The target was a pentapeptide repeat-containing protein from Roseobacteraceae, and the sequence used may represent a single domain of it. The site consisted mostly of loops, bordered by a short helical stretch and some strand residues.

Target sequence: MVTPHGAVSQEQGDPDQLRMLGQCKGCLFEEIDLSERRMTGIDVRETTFRNVDFTNAGLGISIFDNAVLENVSFNGADLSGASFSDAQLTNVTFEGADLRAAVFEGVRLVGTDLQAGILCNTQMPDDMMDNSDCN

Starting binder, an 86-residue minibinder: EEEEEEEEEEILEELEESEEYEEYEEFQEEFQEYLLRLLLKIADKFPDSVSKKDFHLILKILRKFAIELRKNPELLFELYKIFKKK

Here is the predicted structure of the unmutated complex.
């Protein structure tokens, strides 16, 4: 099946490369368990994550800009300072996630509740700051 | 024979760099986590010291620094040496 012009065919990502090199732009990760991994400051711009488990992962200051996330768990993850600018989040969970200083500018949310995470100095999809969970 | 010796030396350097890379990756992660946590602690304890706009600018710079650090192993190595000497 050949995709018409204007659709992007993403290359299958290598989870070990992501963990070791901290980057995979425009990649595809499907049905992968990355829970509890320390991946601070990774650059995964324009990457698709489908059915991926980031539960309790360390992802502070990571870049998910323009990423597509479907059925992804960030429950308990450290996403402090991470950026999701212009990403699309479908059925993504953030229960107990640390979203302090995270950026969700321009994000599209479907079946996804950011209020489940810890929100302090968090830039919301409408460019407003959310400080509901600051101490 | 000279070509074989160069190839063997290059292979040994790659192995040593691979082991040092993992150590440097751990250091990079710890250093960046430390800086992030320090910034968050300062924002919590001294809320008037850095405006929220400036705070997010600093975070944008830190995210960019993380990318550039991974692209520049010489810089990472110099930071590692400085940190380890303490």
């Amino acid at each position: 099946m050949v995709t018409p012009h204007g659709a992007v065919s993403q290359e299958q990502g290598d989870p070990d490369q992501l963990r070791m090199l901290g980057q995979c732009k425009g990649c595809l990760f499907e049905e992968i368990d990355l829970s509890e991994r320390r991946m601070t400051g990774i650059d995964v711009r324009e990457t698709t994550f489908r059915n991926v488990d980031f539960t309790n992962a360390g992802l502070g200051i990571s870049i998910f800009d323009n990423a597509v996330l479907e059925n992804v768990s960030f429950n308990g993850a450290d996403l402090s300072g991470a950026s999701f600018s212009d990403a699309q989040l479908t059925n993504v969970t953030f229960e107990g996630a640390d979203l302090r200083a995270a950026v969700f500018e321009g994000v599209r949310l479907v079946g996804t509740d950011l209020q489940a995470g810890i929100l302090c100095n968090t830039q919301m999809p409408d460019d407003m700051m959310d400080n509901s969970d600051c101490n | 024979e000279e070509e074989e010796e160069e190839e063997e030396e290059e292979i040994l350097e790659e192995l040593e760099e691979s082991e040092e890379y993992e150590e440097y990756e751990e250091f990079q992660e710890e250093f960046q986590e430390y800086l992030l946590r320090l910034l968050l602690k300062i924002a919590d304890k001294f809320p008037d010291s850095v405006s929220k706009k400036d705070f997010h600018l600093i975070l944008k710079i830190l995210r960019k620094f993380a990318i550039e650090l991974r692209k520049n192993p010489e810089l990472l190595f110099e930071l590692y040496k400085i940190f380890k000497k303490k």

All structures and outcomes described here were computed, and none was measured in an experiment.

Two binder helices formed the starting interface. On helix 1, E29 and E33 met target R38, L36 lay against target G60, I61 and S80, and R37 paired with target D78. On helix 2, F55 and H56 lay near target A101 and N121, R63 rested on target I61, I63 and S83, and R70 hydrogen-bonded to the backbone of target T40 and G41. Each step was built on and compared with the best design so far, called the reference. Every change refers to a binder residue.

Step 1 introduced E33P and R63Q, and predicted affinity fell. The variant had no reliable pose, so its contacts were unknown. Proline removed the charge that paired with target R38 and may have distorted helix 1, while glutamine shortened a helix 2 side chain that had hydrogen-bonded to the backbone of target G81. Either could have contributed, and neither was kept.

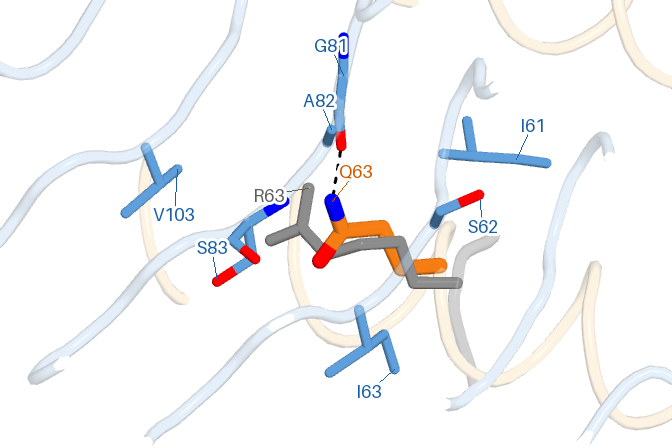
R63Q near target I61, I63, G81 and S83, with the old side chain in gray, the new one in orange and target residues in blue. Throughout, dashed lines are the polar contacts of just the one model drawn; the text follows the consensus of the predictions, so the two can differ.

Step 2 combined E29Y, Q32D, E33Y and H56V, which were predicted to weaken binding. Again the binder could not be placed with confidence. The set removed both glutamates facing target R38, put a charge beside target T40 and I61, and shrank the residue against target M129. Their separate effects were unresolved, and the starting design remained the reference.

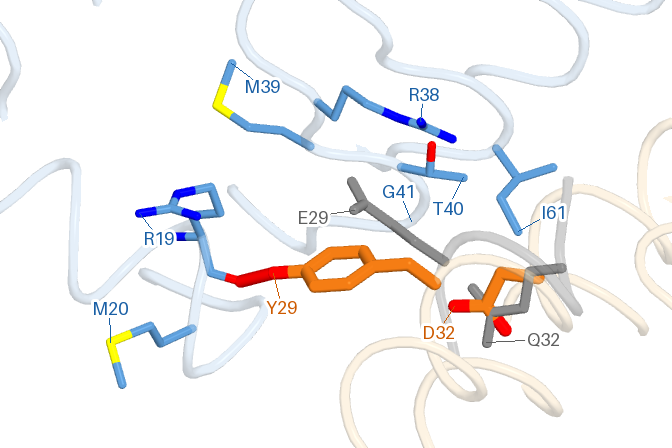
E29Y and Q32D near target R38, T40, G41 and I61.

In step 3, E29D and E33M left predicted affinity about the same. D29 stayed against target R38 but lost the hydrogen bond to the target T40 backbone. M33 exchanged the salt bridge to target R38 for packing against target T40 and G60, which may have offset the lost polar contacts. The pair was not adopted.

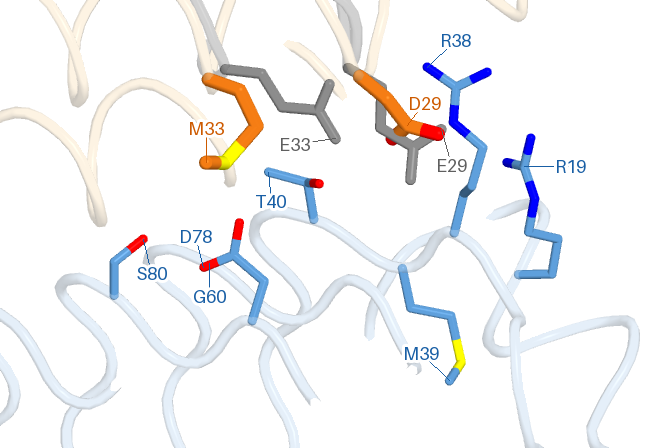
E29D and E33M near target R38, T40 and G60.

Step 4, E22I, made no appreciable difference to predicted binding. Neither side chain at this helix 1 position made lasting contact with the target, and E22 was retained.

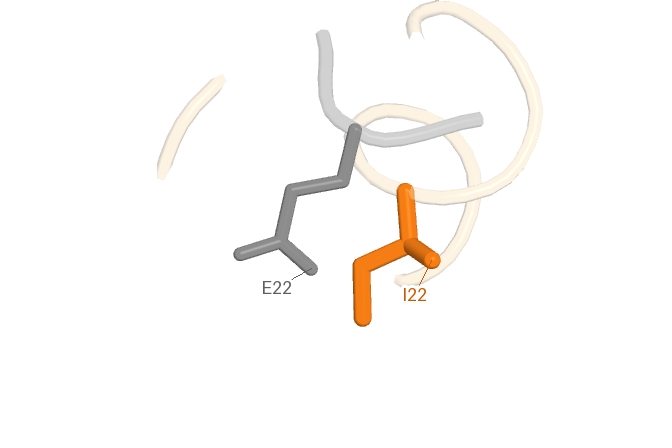
E22I, with the old binder overlaid on the new pose and no target residue close enough to be drawn.

With Q32M and K64E in step 5, predicted affinity increased. On helix 1, Q32 had only grazed target T40, G41 and I61, whereas the flexible, nonpolar M32 settled against target T40. On helix 2, K64 had lacked a steady partner, and reversing its charge created a salt bridge to target R45. Both contacts were plausible sources of the gain, and the variant became the reference.

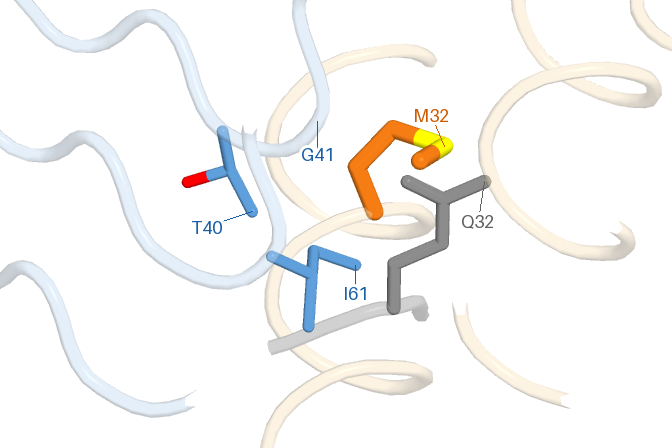
Q32M near target T40, G41 and I61.

Step 6, L36T, was predicted to strengthen binding and was carried forward. Threonine touched the same target residues as leucine had: G60, I61 and S80. Elsewhere, binder Q28 and D44 gained hydrogen bonds to target R19 and N121, respectively, although binder R70 came close to the like-charged target R19. The smaller side chain may have let helix 1 sit better against the loops, but the local contacts did not explain the gain.

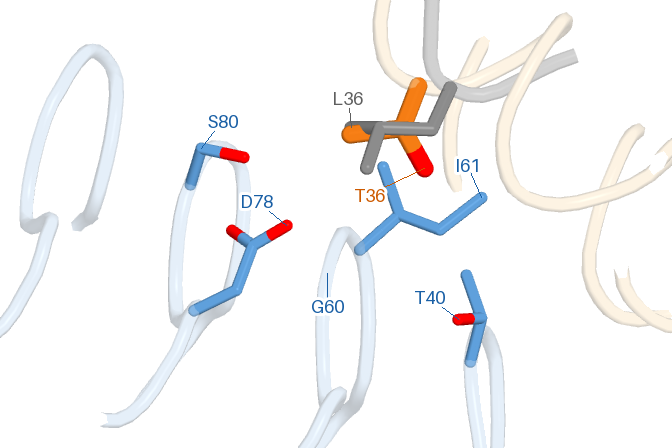
L36T near target G60, I61 and S80.

Step 7 paired M32D with R70S, and predicted affinity fell sharply, with no dependable pose. Aspartate replaced the nonpolar contact at target T40 with a charge that would be costly to bury. Serine may have been too short to reach the backbone of target R19 and T40, as R70 had. Both changes were discarded.

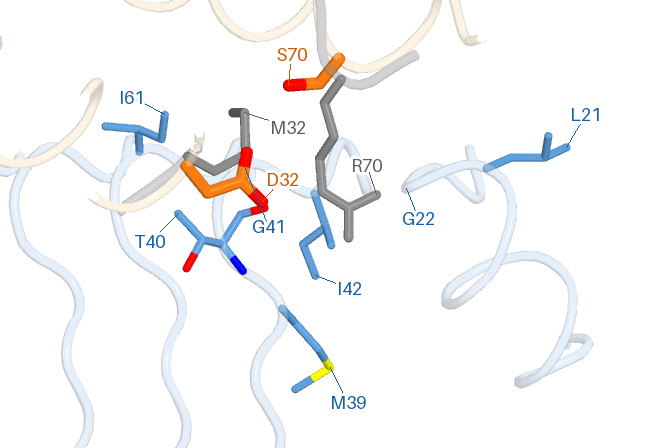
R70S and M32D near target G22, T40, G41 and I61.

In step 8, R63M and I67H were predicted to impair binding severely. M63 lay against target A82 and S83, but lost arginine's packing on target I61 and I63 and its hydrogen bond to the target G81 backbone. H67 kept much of the isoleucine's packing and added hydrogen bonds to target G41 and D43. The losses therefore pointed toward position 63, although a cost from the histidine could not be excluded. The reference stood.

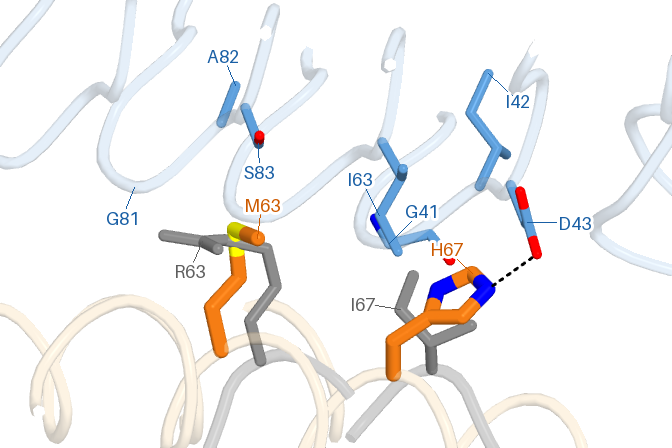
R63M and I67H near target G41, D43, I63, G81 and S83.

Step 9 made E16M, A43N, I67F and R70L, and predicted affinity decreased greatly. No trustworthy pose emerged. Binder positions 16 and 43 had made little or no contact, so the helix 2 changes were likelier causes. Phenylalanine may have crowded the target loop from G41 to D43, and a leucine side chain could not donate the hydrogen bonds that R70 had. The set was rejected.

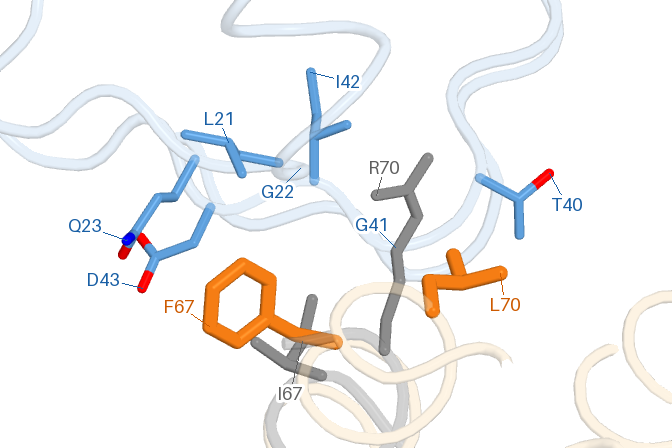
R70L and I67F near target G22, T40, G41 and D43.

Step 10, L39H with H56F, was predicted to improve binding. L39 had only brushed the target, whereas H39 packed against target I61. F56 covered target Q123 and M129 as histidine had, and its less polar ring may have suited the methionine better. The close approach of binder R70 to target R19 also disappeared, as did the hydrogen bond from binder Q28. The changes entered the reference together, with their shares of the gain unknown.

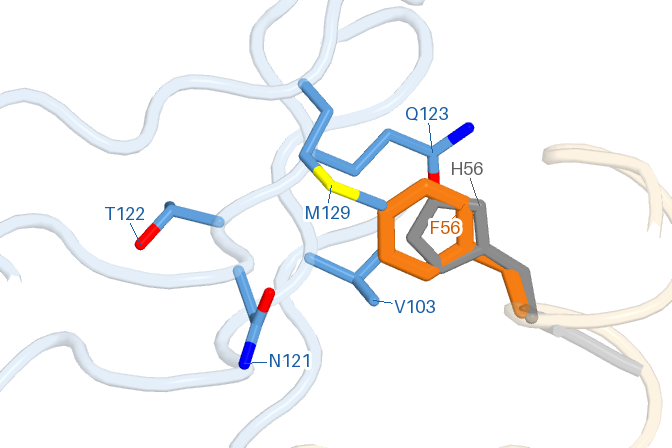
H56F near target V103, Q123 and M129.

Predicted affinity rose with P47S, K52P, I67V and R70N in step 11. S47 lightly touched target N121, and P52 largely gave up the lysine's contact with target M129. V67 retained packing on target G41, D43 and I63, while N70 hydrogen-bonded to the backbone of target T40 and G41. Binder R63 also gained contact with target A82, though binder E29 lost its hydrogen bonds to target T40 and binder E68 approached the like-charged target D43. Smaller residues at 67 and 70 may have fitted this loop more closely while preserving backbone hydrogen bonding. No change was isolated, and all four were carried forward.

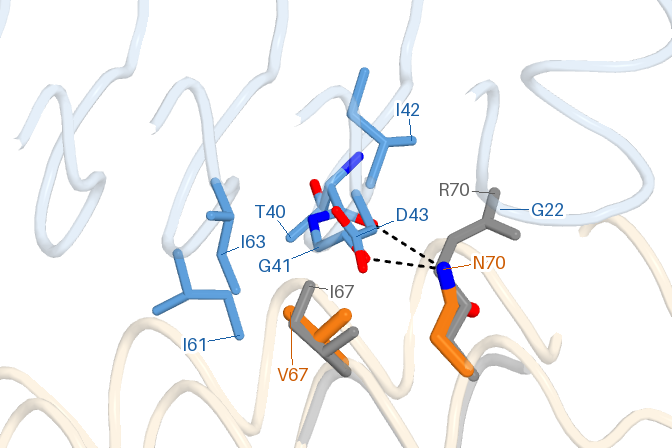
R70N and I67V near target T40, G41, D43 and I63.

Step 12 introduced F56A and R63F, which were predicted to diminish binding drastically. F56 had by then spanned target V103, N121, T122, Q123 and M129, of which alanine reached only V103 and Q123. F63 touched only target I63 and could not hydrogen-bond to the target G81 backbone. Shrinking both broad contacts probably accounted for the decline, and neither change was kept.

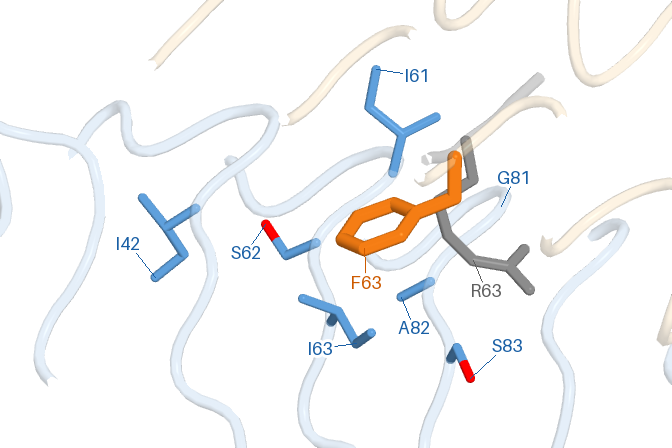
R63F near target I61, I63, G81, A82 and S83.

In step 13, D44E left predicted affinity essentially unchanged and was not adopted. The longer side chain, on helix 1, lost the aspartate's hydrogen bond to target N121, suggesting that this bond contributed little.

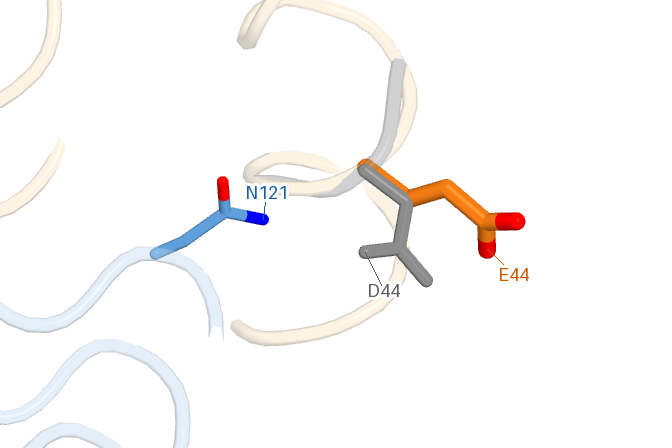
D44E near target N121.

Step 14 combined E30D, P52I, E64V and N70F, and was predicted to weaken binding. D30 formed a salt bridge with target R38, and I52 packed against target M129. V64 lost the salt bridge to target R45, although binder E68 took over that pairing. F70 rested on target G22 and G41 without the asparagine's backbone hydrogen bonds, which was a plausible cause of the decline. The reference was retained.

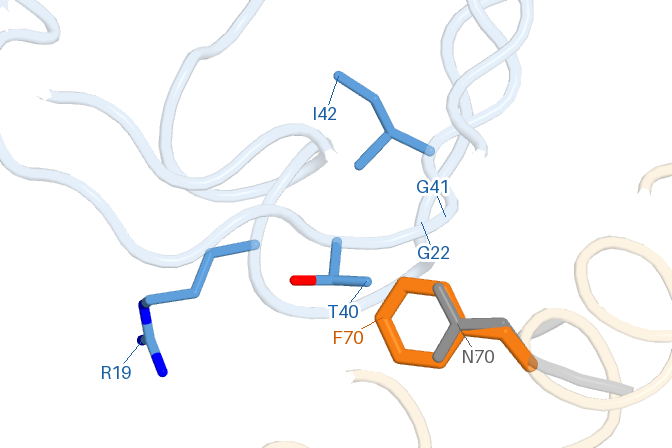
N70F near target G22, T40 and G41.

Step 15 tested E30D alone, and predicted affinity held about level. Aspartate again paired with target R38, which glutamate had scarcely reached. Binder E26 and E33 already engaged that arginine, so another acid may have had little to add. The change was not kept, and its neutrality suggested that the other changes lay behind the decline in step 14.

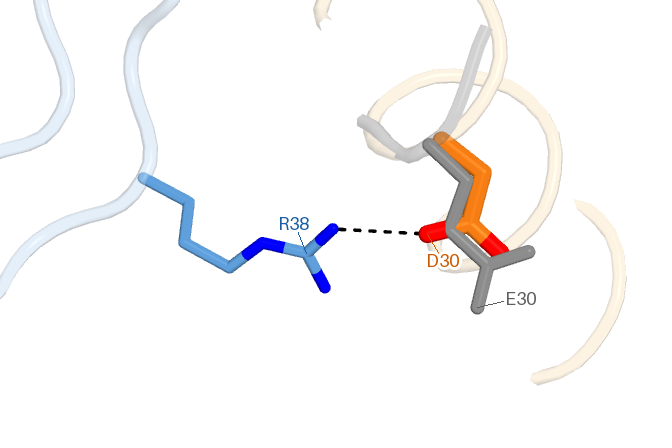
E30D near target R38.

E5K and L12A, in step 16, had no clear effect on predicted binding. Both lay early in helix 1 and made no persistent target contact before or after, so the reference stayed as it was.

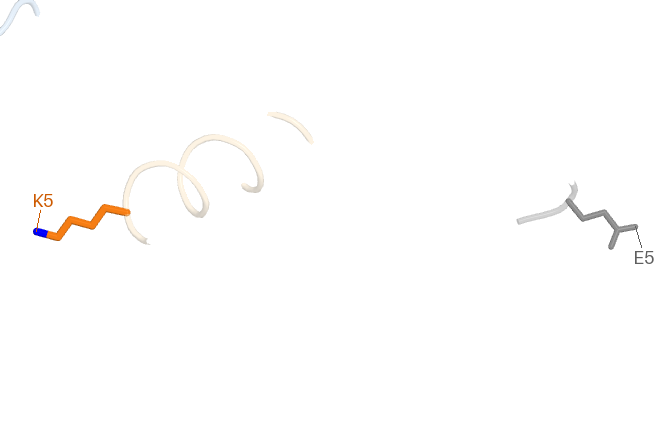
E5K, with the old binder overlaid on the new pose and no target residue within drawing range.

Step 17 made E26Q, E30R, H39D and P52T, and predicted affinity decreased. Q26 lost the salt bridge to target R38, and R30 added positive charge in that region without finding a partner. D39 kept little of the histidine's contact with target I61, and neighboring binder L40 lost its packing on target S80 and R100. These helix 1 losses apparently outweighed the packing of T52 on target M129, and the set was dropped.

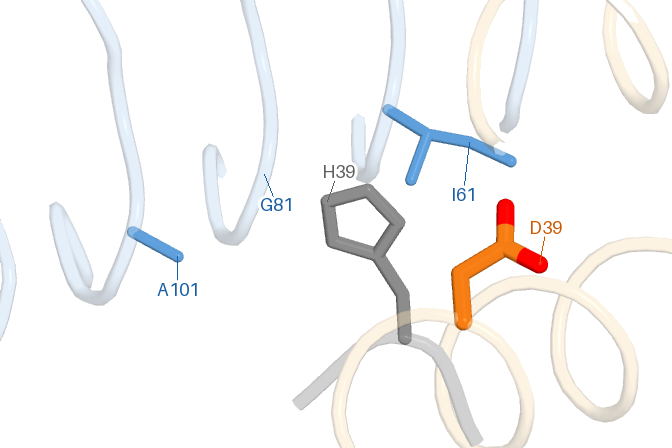
H39D near target I61, G81 and A101.

Step 18, F55W, was predicted to impair binding greatly and was rejected. Tryptophan touched target N121 and M129 as phenylalanine had, but adjacent binder F56 lost contact with target N121 and T122, and binder D44 lost its hydrogen bond. Since that bond had appeared dispensable, the likelier explanation was that the larger ring disturbed the fit of F56.

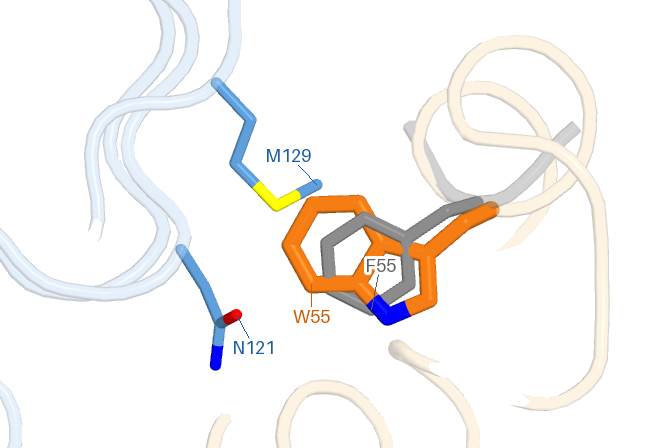
F55W near target N121 and M129.

In step 19, E25L and D44E left predicted affinity about where it was. L25 gave up a salt bridge to target R19, and E44 only grazed target N121. Both original contacts thus appeared peripheral, and neither change was adopted.

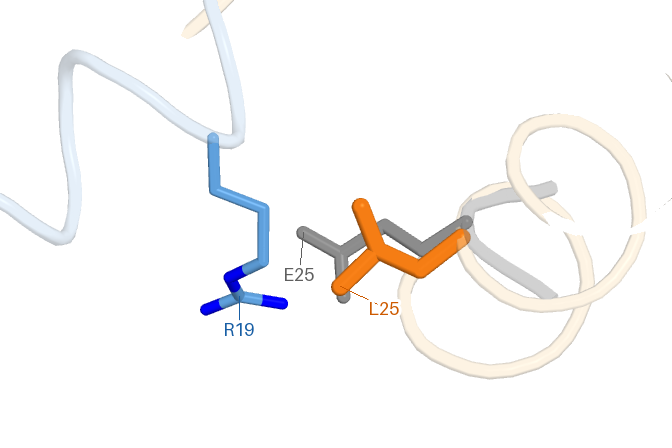
E25L near target R19.

The best design was the one from step 11, carrying Q32M, L36T, L39H, P47S, K52P, H56F, K64E, I67V and R70N. It was predicted to bind far more strongly than the starting design, and its modelled interface was assigned high confidence.

Final binder: EEEEEEEEEEILEELEESEEYEEYEEFQEEFMEYLTRLHLKIADKFSDSVSPKDFFLILKILREFAVELNKNPELLFELYKIFKKK

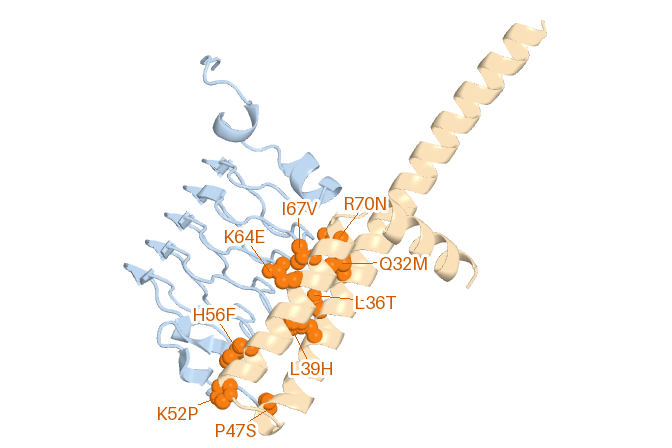
The whole final complex, with the target in pale blue, the binder in pale orange and side chains that differ from the start as orange spheres.

Overall, the predictions favored a binder whose helix 2 combined close packing with hydrogen bonds to exposed loop backbone. The preferred residues were phenylalanine at 55 and 56 against target N121 and M129, arginine at 63 across target I61, I63 and G81, a compact aliphatic residue at 67, and a donor such as asparagine at 70 that reached the backbone of target T40 and G41. On helix 1, they favored methionine at 32 against target T40, with threonine at 36 and histidine at 39 against target I61. Acids at binder positions 26, 33 and 64 complemented target R38 and R45, although the bridge from 33 was replaceable. Exchanges at binder positions 5, 12, 22, 25 and 44 mattered little.

The predictions argued against tryptophan at binder position 55, small residues at 56, any tested replacement of R63, aspartate at 32 or 39, proline or tyrosine at 33, and serine, leucine or phenylalanine at 70. Among these positional preferences, only the benefit of L36T and the cost of F55W were shown by single changes, and the rest were inferred from changes made together.